A glutamate on a long helix marked this binding site, placing a negative charge between a hydrophobic patch and a strip of mostly small side chains. It belonged to the target, a bacterial MerR family transcriptional regulator, and the binder was a nanobody. The structures and outcomes here were computed rather than measured, so every effect on binding is a prediction.

Target sequence: MSNDSVKNQPESKTDSQNTAPADDAGVYVISVAAEISGMHPQTLRQYDKLGLVSPSRTEGRNRRYSLRDIALLRAVQKLVGEGINHAGIKRIIELESAMANLSVEVAQLRIEVDALLKENPPKGLATRRKGEVIVYKQEK

Starting nanobody: EVQLVESGGGLVQTGDSLRLSCAASGSDFDIFVMAWFRQAPGKQRELVARVLRFGPPKYADFAKVRFTISRDTAKQTVYLQMSSLRPEDTAVYYCAVLDGNGLYWGQGTQVTVSS

Predicted structure:
Amino acid sequence: MSNDSVKNQPESKTDSQNTAPADDAGVYVISVAAEISGMHPQTLRQYDKLGLVSPSRTEGRNRRYSLRDIALLRAVQKLVGEGINHAGIKRIIELESAMANLSVEVAQLRIEVDALLKENPPKGLATRRKGEVIVYKQEK
Amino acid sequence: EVQLVESGGGLVQTGDSLRLSCAASGSDFDIFVMAWFRQAPGKQRELVARVLRFGPPKYADFAKVRFTISRDTAKQTVYLQMSSLRPEDTAVYYCAVLDGNGLYWGQGTQVTVSS
């Protein structure tokens, strides 16, 4: 097996250090990804063909799985064990990602609102301030 | 319920590297988002980077080249590898986690980059 995929990440440290690869860097060949995920390589090929988990490929040949791909494999297998068909699983993954993106946006907006409230504190928000401020006040 | 333990901050010089860690515990649900925010003196807290269960990580523009976020799902730990640090990176860095119950924040870890 060629080690083309091992060099493809932008590193911020020297390769001689014990540095974890970036989550989206395809460094694992199918046999290793299968072993880590507890799956057969044939299942990994099937998931790629179905568009459930599609790893990167070297020069149009060998599949290279990232740490993120391995996490996806585990998530798909959990949903299969719950009896959900592959089309349903694909939809669940899409909806979870959309929900997660919206949740980050909500967090950013809440930060913005909290900053504005500190500049112009209204008296009538004590109950909201209590819940959120108690969490923030305890330790920084 | 979720508790976050941040580590890795400190005083460094321009050009140095640091790796921040944040371990989450006590969640009854899968963690959907792990993220790093920062707050520089006199500034609003801002997103640095976030990683989801599915999909690629996302970075703020200032972080795209010099910072790498990663996640170890088995340990429920998020990392921020910071390189080529500059004085403007001086801030308190906060870990943030979203699970089924809501958004949780760490205490923050100070990063100070001297000239």

Numbering ran sequentially along each chain, without an antibody scheme. At the start, the binder's Arg53, in the CDR2 loop, formed a salt bridge with that glutamate, Glu96. Its neighbour Phe54 lay against the target's Leu72, Ala75, Ile93 and Glu96. Farther along the helix, CDR3 met the target's Ser103 and Ala107, and framework residues covered its Gln108 and Ile111. Each step edited the incumbent, the best design so far, and was judged against it.

Step 1, L103F, made the modelled interaction stronger. In CDR3, the binder's Leu103 had rested on the target's Ala107, and Phe103 kept that partner. Alanine leaves a shallow spot on a helix, which the larger side chain may have covered more fully. This design became the incumbent.

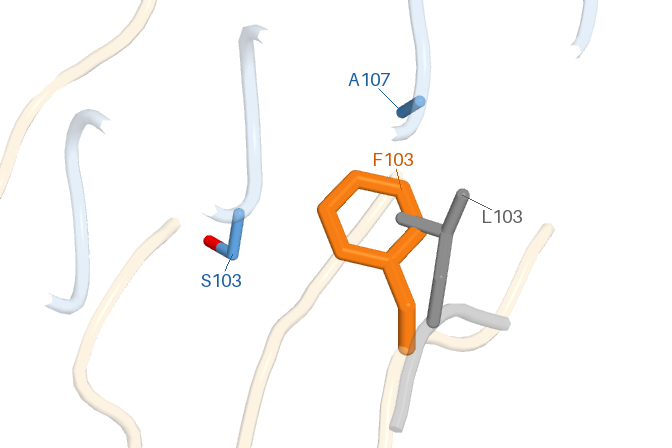
L103F beside the target's Ser103 and Ala107, with the old side chain gray, the new one orange and target residues blue. Each close-up shows one of several predicted models, with close polar atoms joined by dashes; the text follows the consensus of the predictions, so the two can differ.

With F32V+L52I, step 2 was predicted to bind more tightly. In CDR1, Val32 still touched the target's Glu96 but gave up Met99; in CDR2, Ile52 kept the target's Ala100 but left Ser97. The binder's Phe54 gained a backbone hydrogen bond to that serine, while Arg53 lost its packing against the target's Glu96 but retained the salt bridge. The loops may have settled better, though neither edit could be credited alone. Both were carried forward.

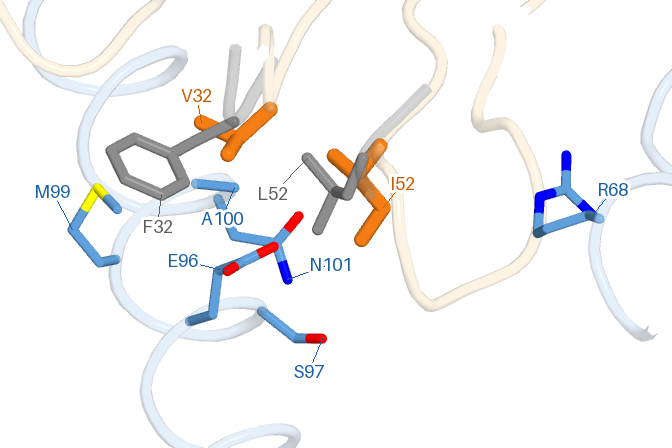
F32V+L52I, with target residues including Glu96, Ser97, Met99 and Ala100.

F54G, in step 3, left the nanobody far less likely to bind, by the model. Phe54 had contacted the target's Leu72, Ala75, Ile93 and Glu96, and with glycine there the binder could not be placed reliably. Removing the ring probably took away a hydrophobic anchor, and may also have loosened the loop.

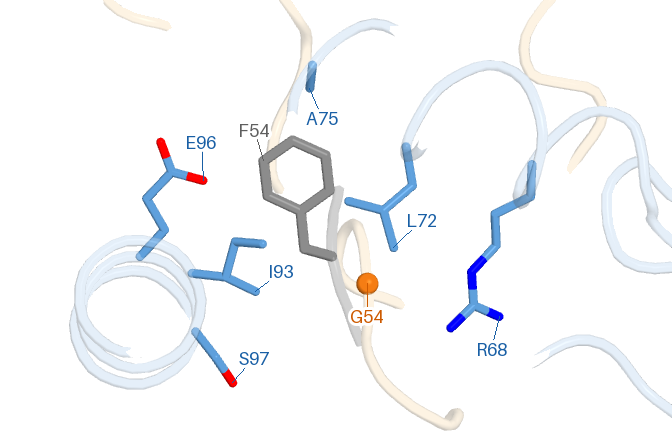
F54G amid the target's Leu72, Ala75, Ile93 and Glu96.

The modelled interaction became much weaker in step 4, with F54L+G55S. Leu54 reached the target's Leu72, Ile93 and Glu96, but lost Ala75 and the backbone bond to Ser97. Ser55 preserved glycine's backbone hydrogen bond to the target's Arg68. The binder shifted, and its Arg50 left the target's Val104. Leucine may have been a poor substitute for the broad ring, although the serine could have contributed.

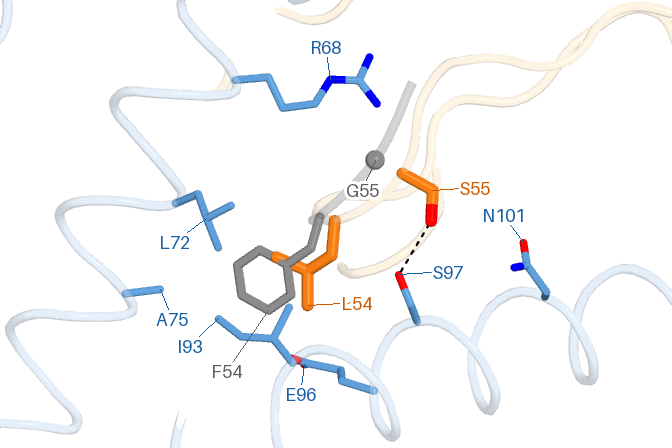
F54L+G55S near the target's Arg68, Leu72, Ala75, Ile93 and Glu96.

Step 5 tried G55F+P56L, and predicted binding was about the same. Phe55 traded the backbone bond to the target's Arg68 for packing against Ile93 and Ser97. Leu56 leaned on the target's Asp24 and Arg68, where proline had only grazed the arginine. Among other rearrangements, the binder's Phe54 slid off the target's Ile93 and Glu96 toward Ala71. Gains and losses apparently cancelled, and the incumbent stayed.

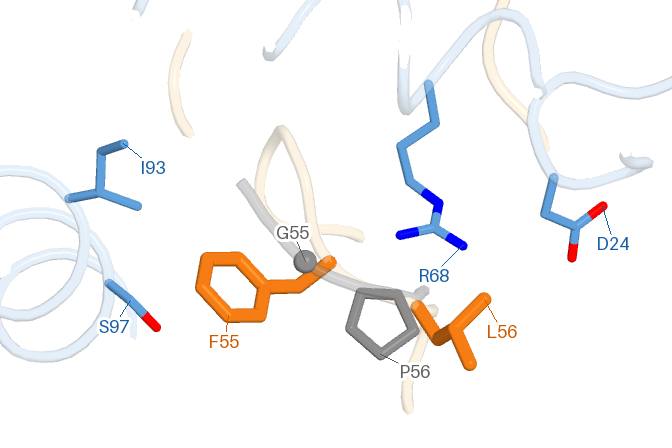
G55F+P56L with the target's Asp24, Arg68, Ile93 and Ser97.

After R53W in step 6, the nanobody was predicted to bind far more weakly. Trp53 lay against the target's Ala75, and the salt bridge to Glu96 was gone. As the binder moved, its Val32, Leu47 and Ile52 lost the target's Glu96, Gln108 and Ala100, respectively. A bulky neutral ring seemingly could not replace the charge pair without disturbing the wider fit.

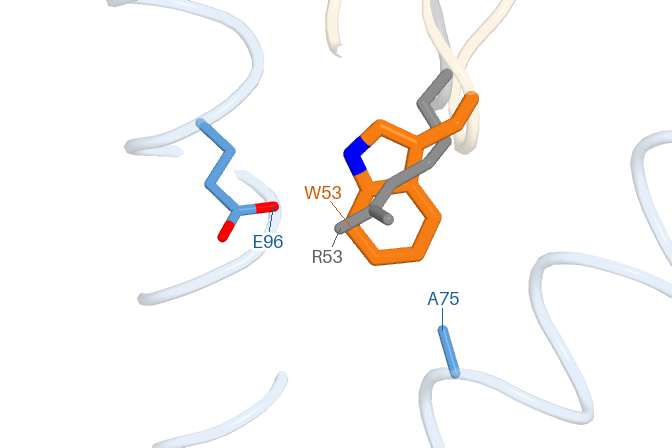
R53W beside the target's Ala75 and Glu96.

In step 7, F103R left the modelled interaction essentially unchanged. Phe103 had covered the target's Ser103 and Ala107, whereas arginine lay along the target's Arg110 despite their like charges. The binder shifted, gaining contact with the target's Met99 and Leu79 while losing some at Gln108, Ala100 and Ser97. A ring was evidently not essential here, but the edit was not kept.

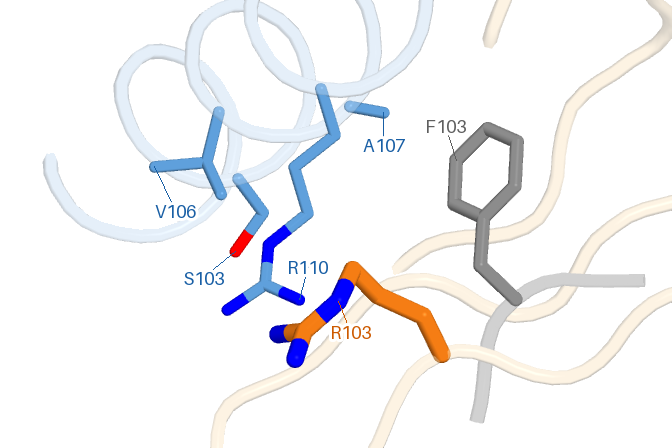
F103R with the target's Ser103, Val106, Ala107 and Arg110.

V32N+F103V made the step 8 design less likely to bind, by the model. Asn32 only brushed the target's Glu96 and Ala100, where valine had sat against the glutamate. Val103 held the target's Ala107 but no longer reached Ser103. Thinner packing at either position could explain the loss, despite a new contact between the binder's Leu98 and the target's Val104.

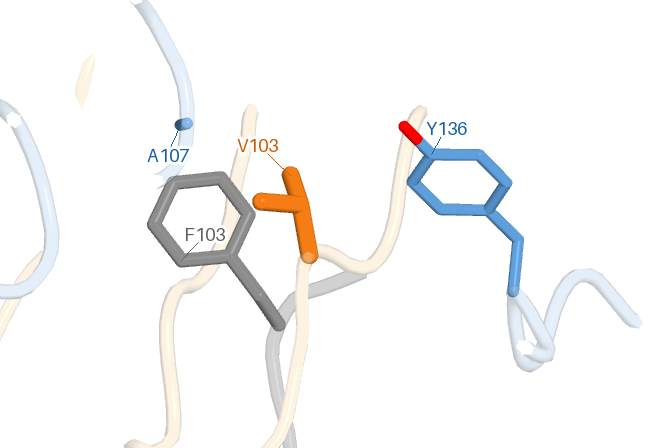
F103V near the target's Ala107 and Tyr136, with the old binder laid onto the new pose.

Predicted binding held roughly level with R50S+P57N in step 9. In CDR2, Arg50 had hydrogen-bonded to the target's Asn101 and rested on Val104; serine lost the bond and scarcely reached the valine. Asn57, however, turned proline's faint contact with the target's Arg68 into a hydrogen bond. One polar contact may have paid for the other, and neither edit was retained.

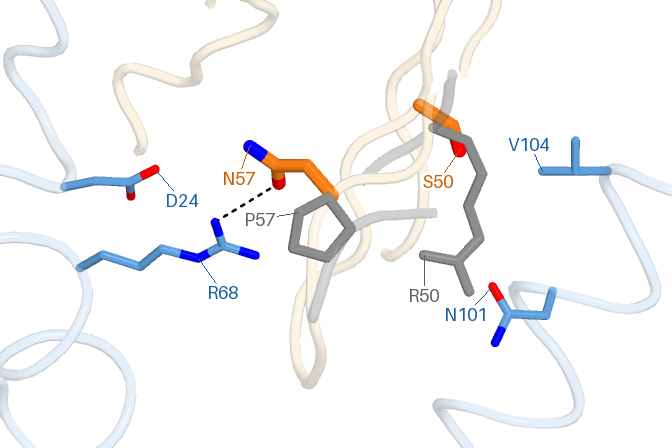
R50S+P57N with the target's Asp24, Arg68, Asn101 and Val104.

Step 10, V32W+G55E, was about as likely to bind as the incumbent, by the model. Trp32 spread from the target's Glu96 onto Ser97 and Ala100, and Glu55 added hydrogen bonds to the target's Ser97 and Asn101. But the binder's Arg53 lost its salt bridge and Phe54 its backbone bond, plausibly offsetting those gains. The incumbent remained.

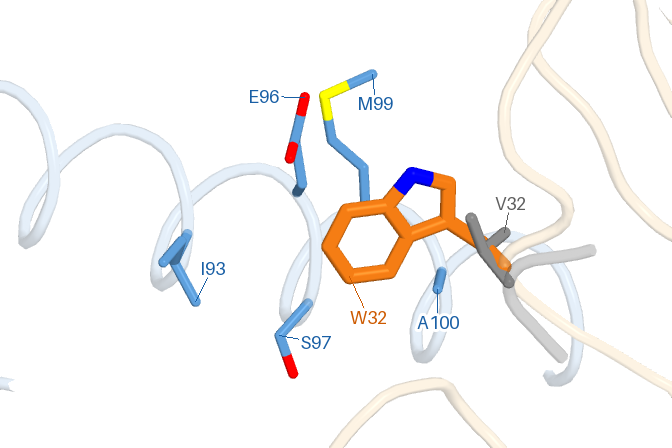
V32W near the target's Glu96, Ser97 and Ala100.

G55M made no appreciable difference to the modelled interaction in step 11, and was set aside. Like glycine, Met55 bonded to the target's Arg68 through its backbone, and its side chain found no steady partner. The binder's Ile52 gained the target's Asn101, while Phe54 again exchanged the target's Ile93 and Glu96 for Ala71. The loop appeared to accommodate bulk by moving.

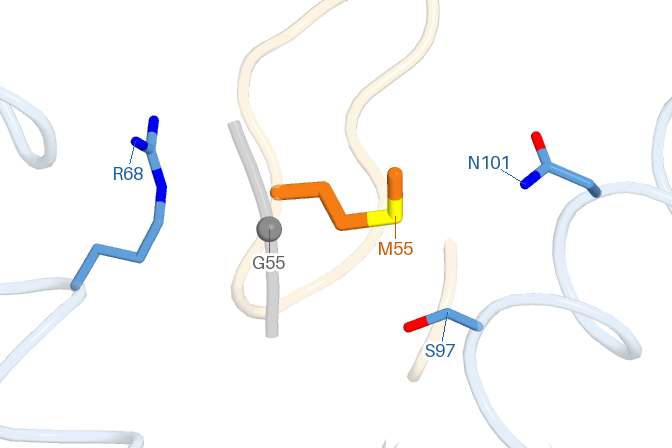
G55M with the target's Arg68, Ser97 and Asn101.

Step 12 brought V33I+F103L, and the modelled interaction got weaker. Ile33, in CDR1, touched the target's Ala100 as valine had. Leu103 kept the target's Ala107, but both it and the binder's Leu98 lost the target's Ser103, and Phe54 lost its backbone bond. Undoing step 1 was a likely cause, though the isoleucine was not tested alone.

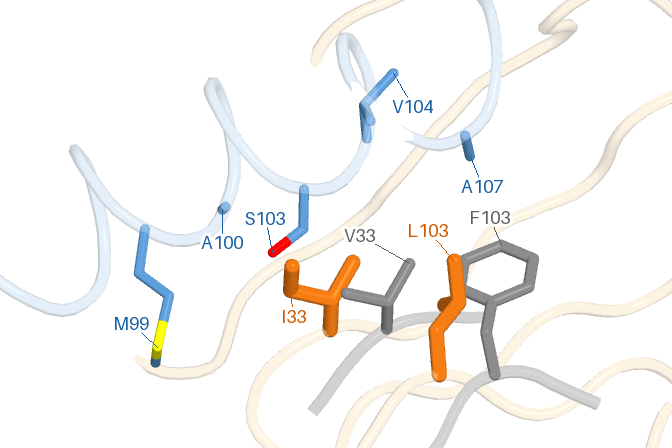
V33I+F103L near the target's Ala100, Ser103 and Ala107.

The R50L design of step 13 was predicted to bind more weakly. Leu50 still met the target's Val104 but could not hydrogen-bond to Asn101. The binder's Lys58 picked up that asparagine, while its Leu47 came off the target's Gln108. Read alongside step 9, this suggested that Arg50 made a useful polar contact for which only some rearrangements could compensate.

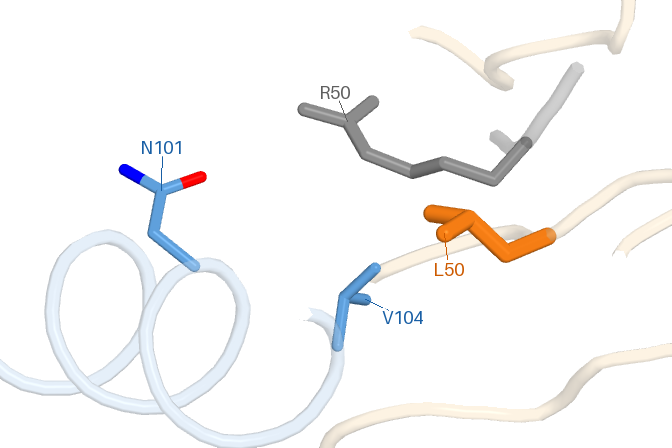
R50L beside the target's Asn101 and Val104.

In step 14, G55R+G100Y made the nanobody more likely to bind, by the model. Arg55 kept the backbone bond to the target's Arg68 and added packing and a hydrogen bond at Ser97. In CDR3, Gly100 had lacked a steady partner, but Tyr100 lay on the target's Glu96 and Met99 and hydrogen-bonded to the glutamate. The binder's Phe54 again moved from the target's Ile93 and Glu96 to Ala71. Both new side chains offered a packing surface with a polar tip, which probably suited this partly polar stretch of helix. Their effects were not separated, and both entered the incumbent.

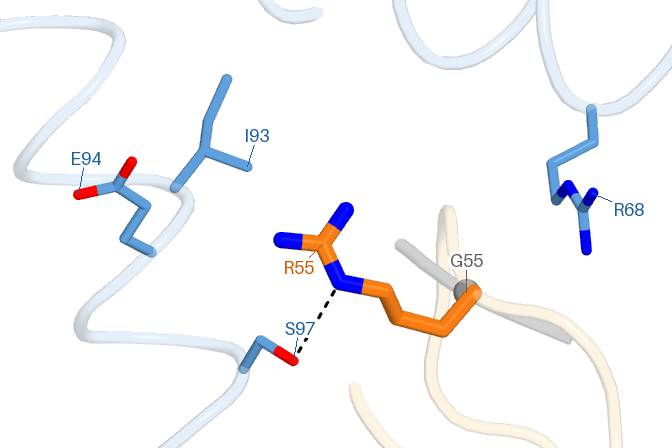
G55R with the target's Arg68, Ile93, Glu94 and Ser97.

F29V+K58N, in step 15, left predicted binding much as it was. Neither position, in CDR1 and CDR2 respectively, had a steady target contact before or after. A shift returned the binder's Arg50 to the target's Val104 without evident benefit, and the edits were dropped.

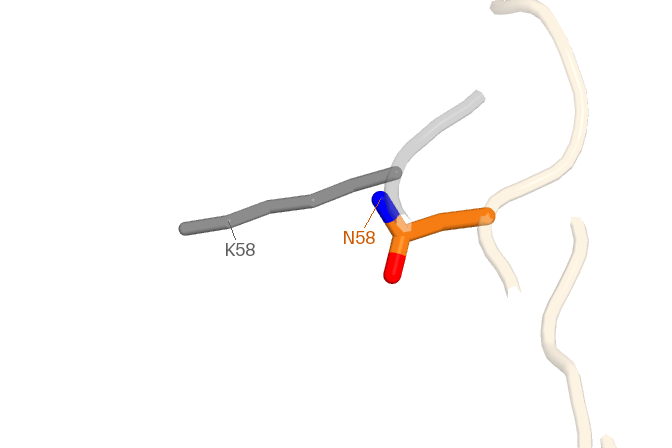
K58N, with no target residue close enough to be drawn.

With V32L+F103L in step 16, the modelled interaction grew weaker. Leu32 met the target's Glu96 just as valine had. Phe103 had by now covered the target's Val104 and Ala107, whereas leucine only skimmed the alanine. That agreed with steps 1 and 12, although a cost from Leu32 could not be excluded.

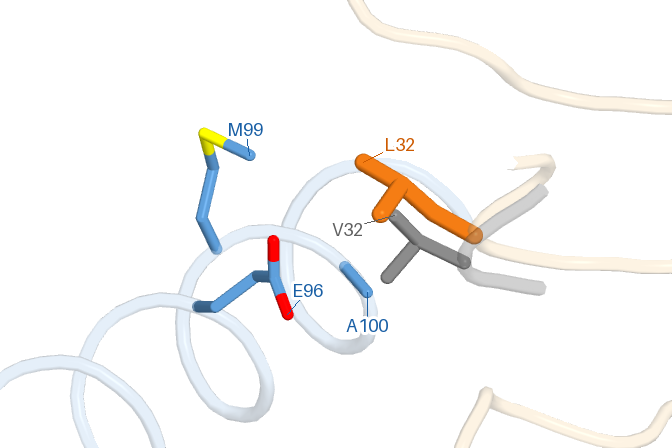
V32L near the target's Glu96, Met99 and Ala100.

The best design was therefore the incumbent from step 14, carrying F32V+L52I+G55R+G100Y+L103F. It was predicted to bind far more tightly than the starting nanobody, and its interface was modelled with confidence.

Final nanobody: EVQLVESGGGLVQTGDSLRLSCAASGSDFDIVVMAWFRQAPGKQRELVARVIRFRPPKYADFAKVRFTISRDTAKQTVYLQMSSLRPEDTAVYYCAVLDYNGFYWGQGTQVTVSS

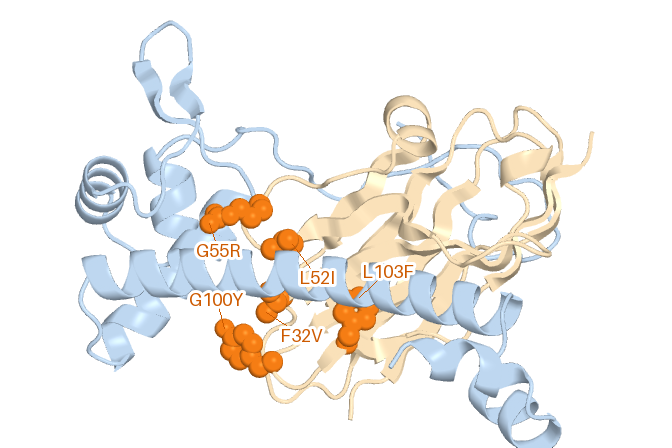
The whole final complex, with the target pale blue, the binder pale orange and side chains that differ from the start as orange spheres.

Above all, the predictions favored a CDR2 that paired charge with a hydrophobic ring: Arg53 facing the target's Glu96, and Phe54 on the target's Leu72 and Ala75. In support, they preferred arginine to leucine at binder position 50, where it could hydrogen-bond to the target's Asn101. At binder position 103, over the target's Ala107, they favored a side chain with reach, since phenylalanine beat leucine and arginine roughly matched phenylalanine. The framework's Phe37, Arg45 and Trp105 covered the target's Ile111 but were never varied.

Other preferences were established only in pairs. These were compact, branched Val32 and Ile52 against the target's Glu96 and Ala100, and the hydrogen-bond donors Arg55 and Tyr100 at the target's Ser97 and Glu96. Binder position 55 tolerated varied side chains, but new contacts often brought no predicted gain when they displaced old ones. The predictions argued against shrinking the binder's Phe54, replacing its Arg53 with a bulky neutral ring, or putting smaller aliphatic residues in place of its Arg50 or Phe103.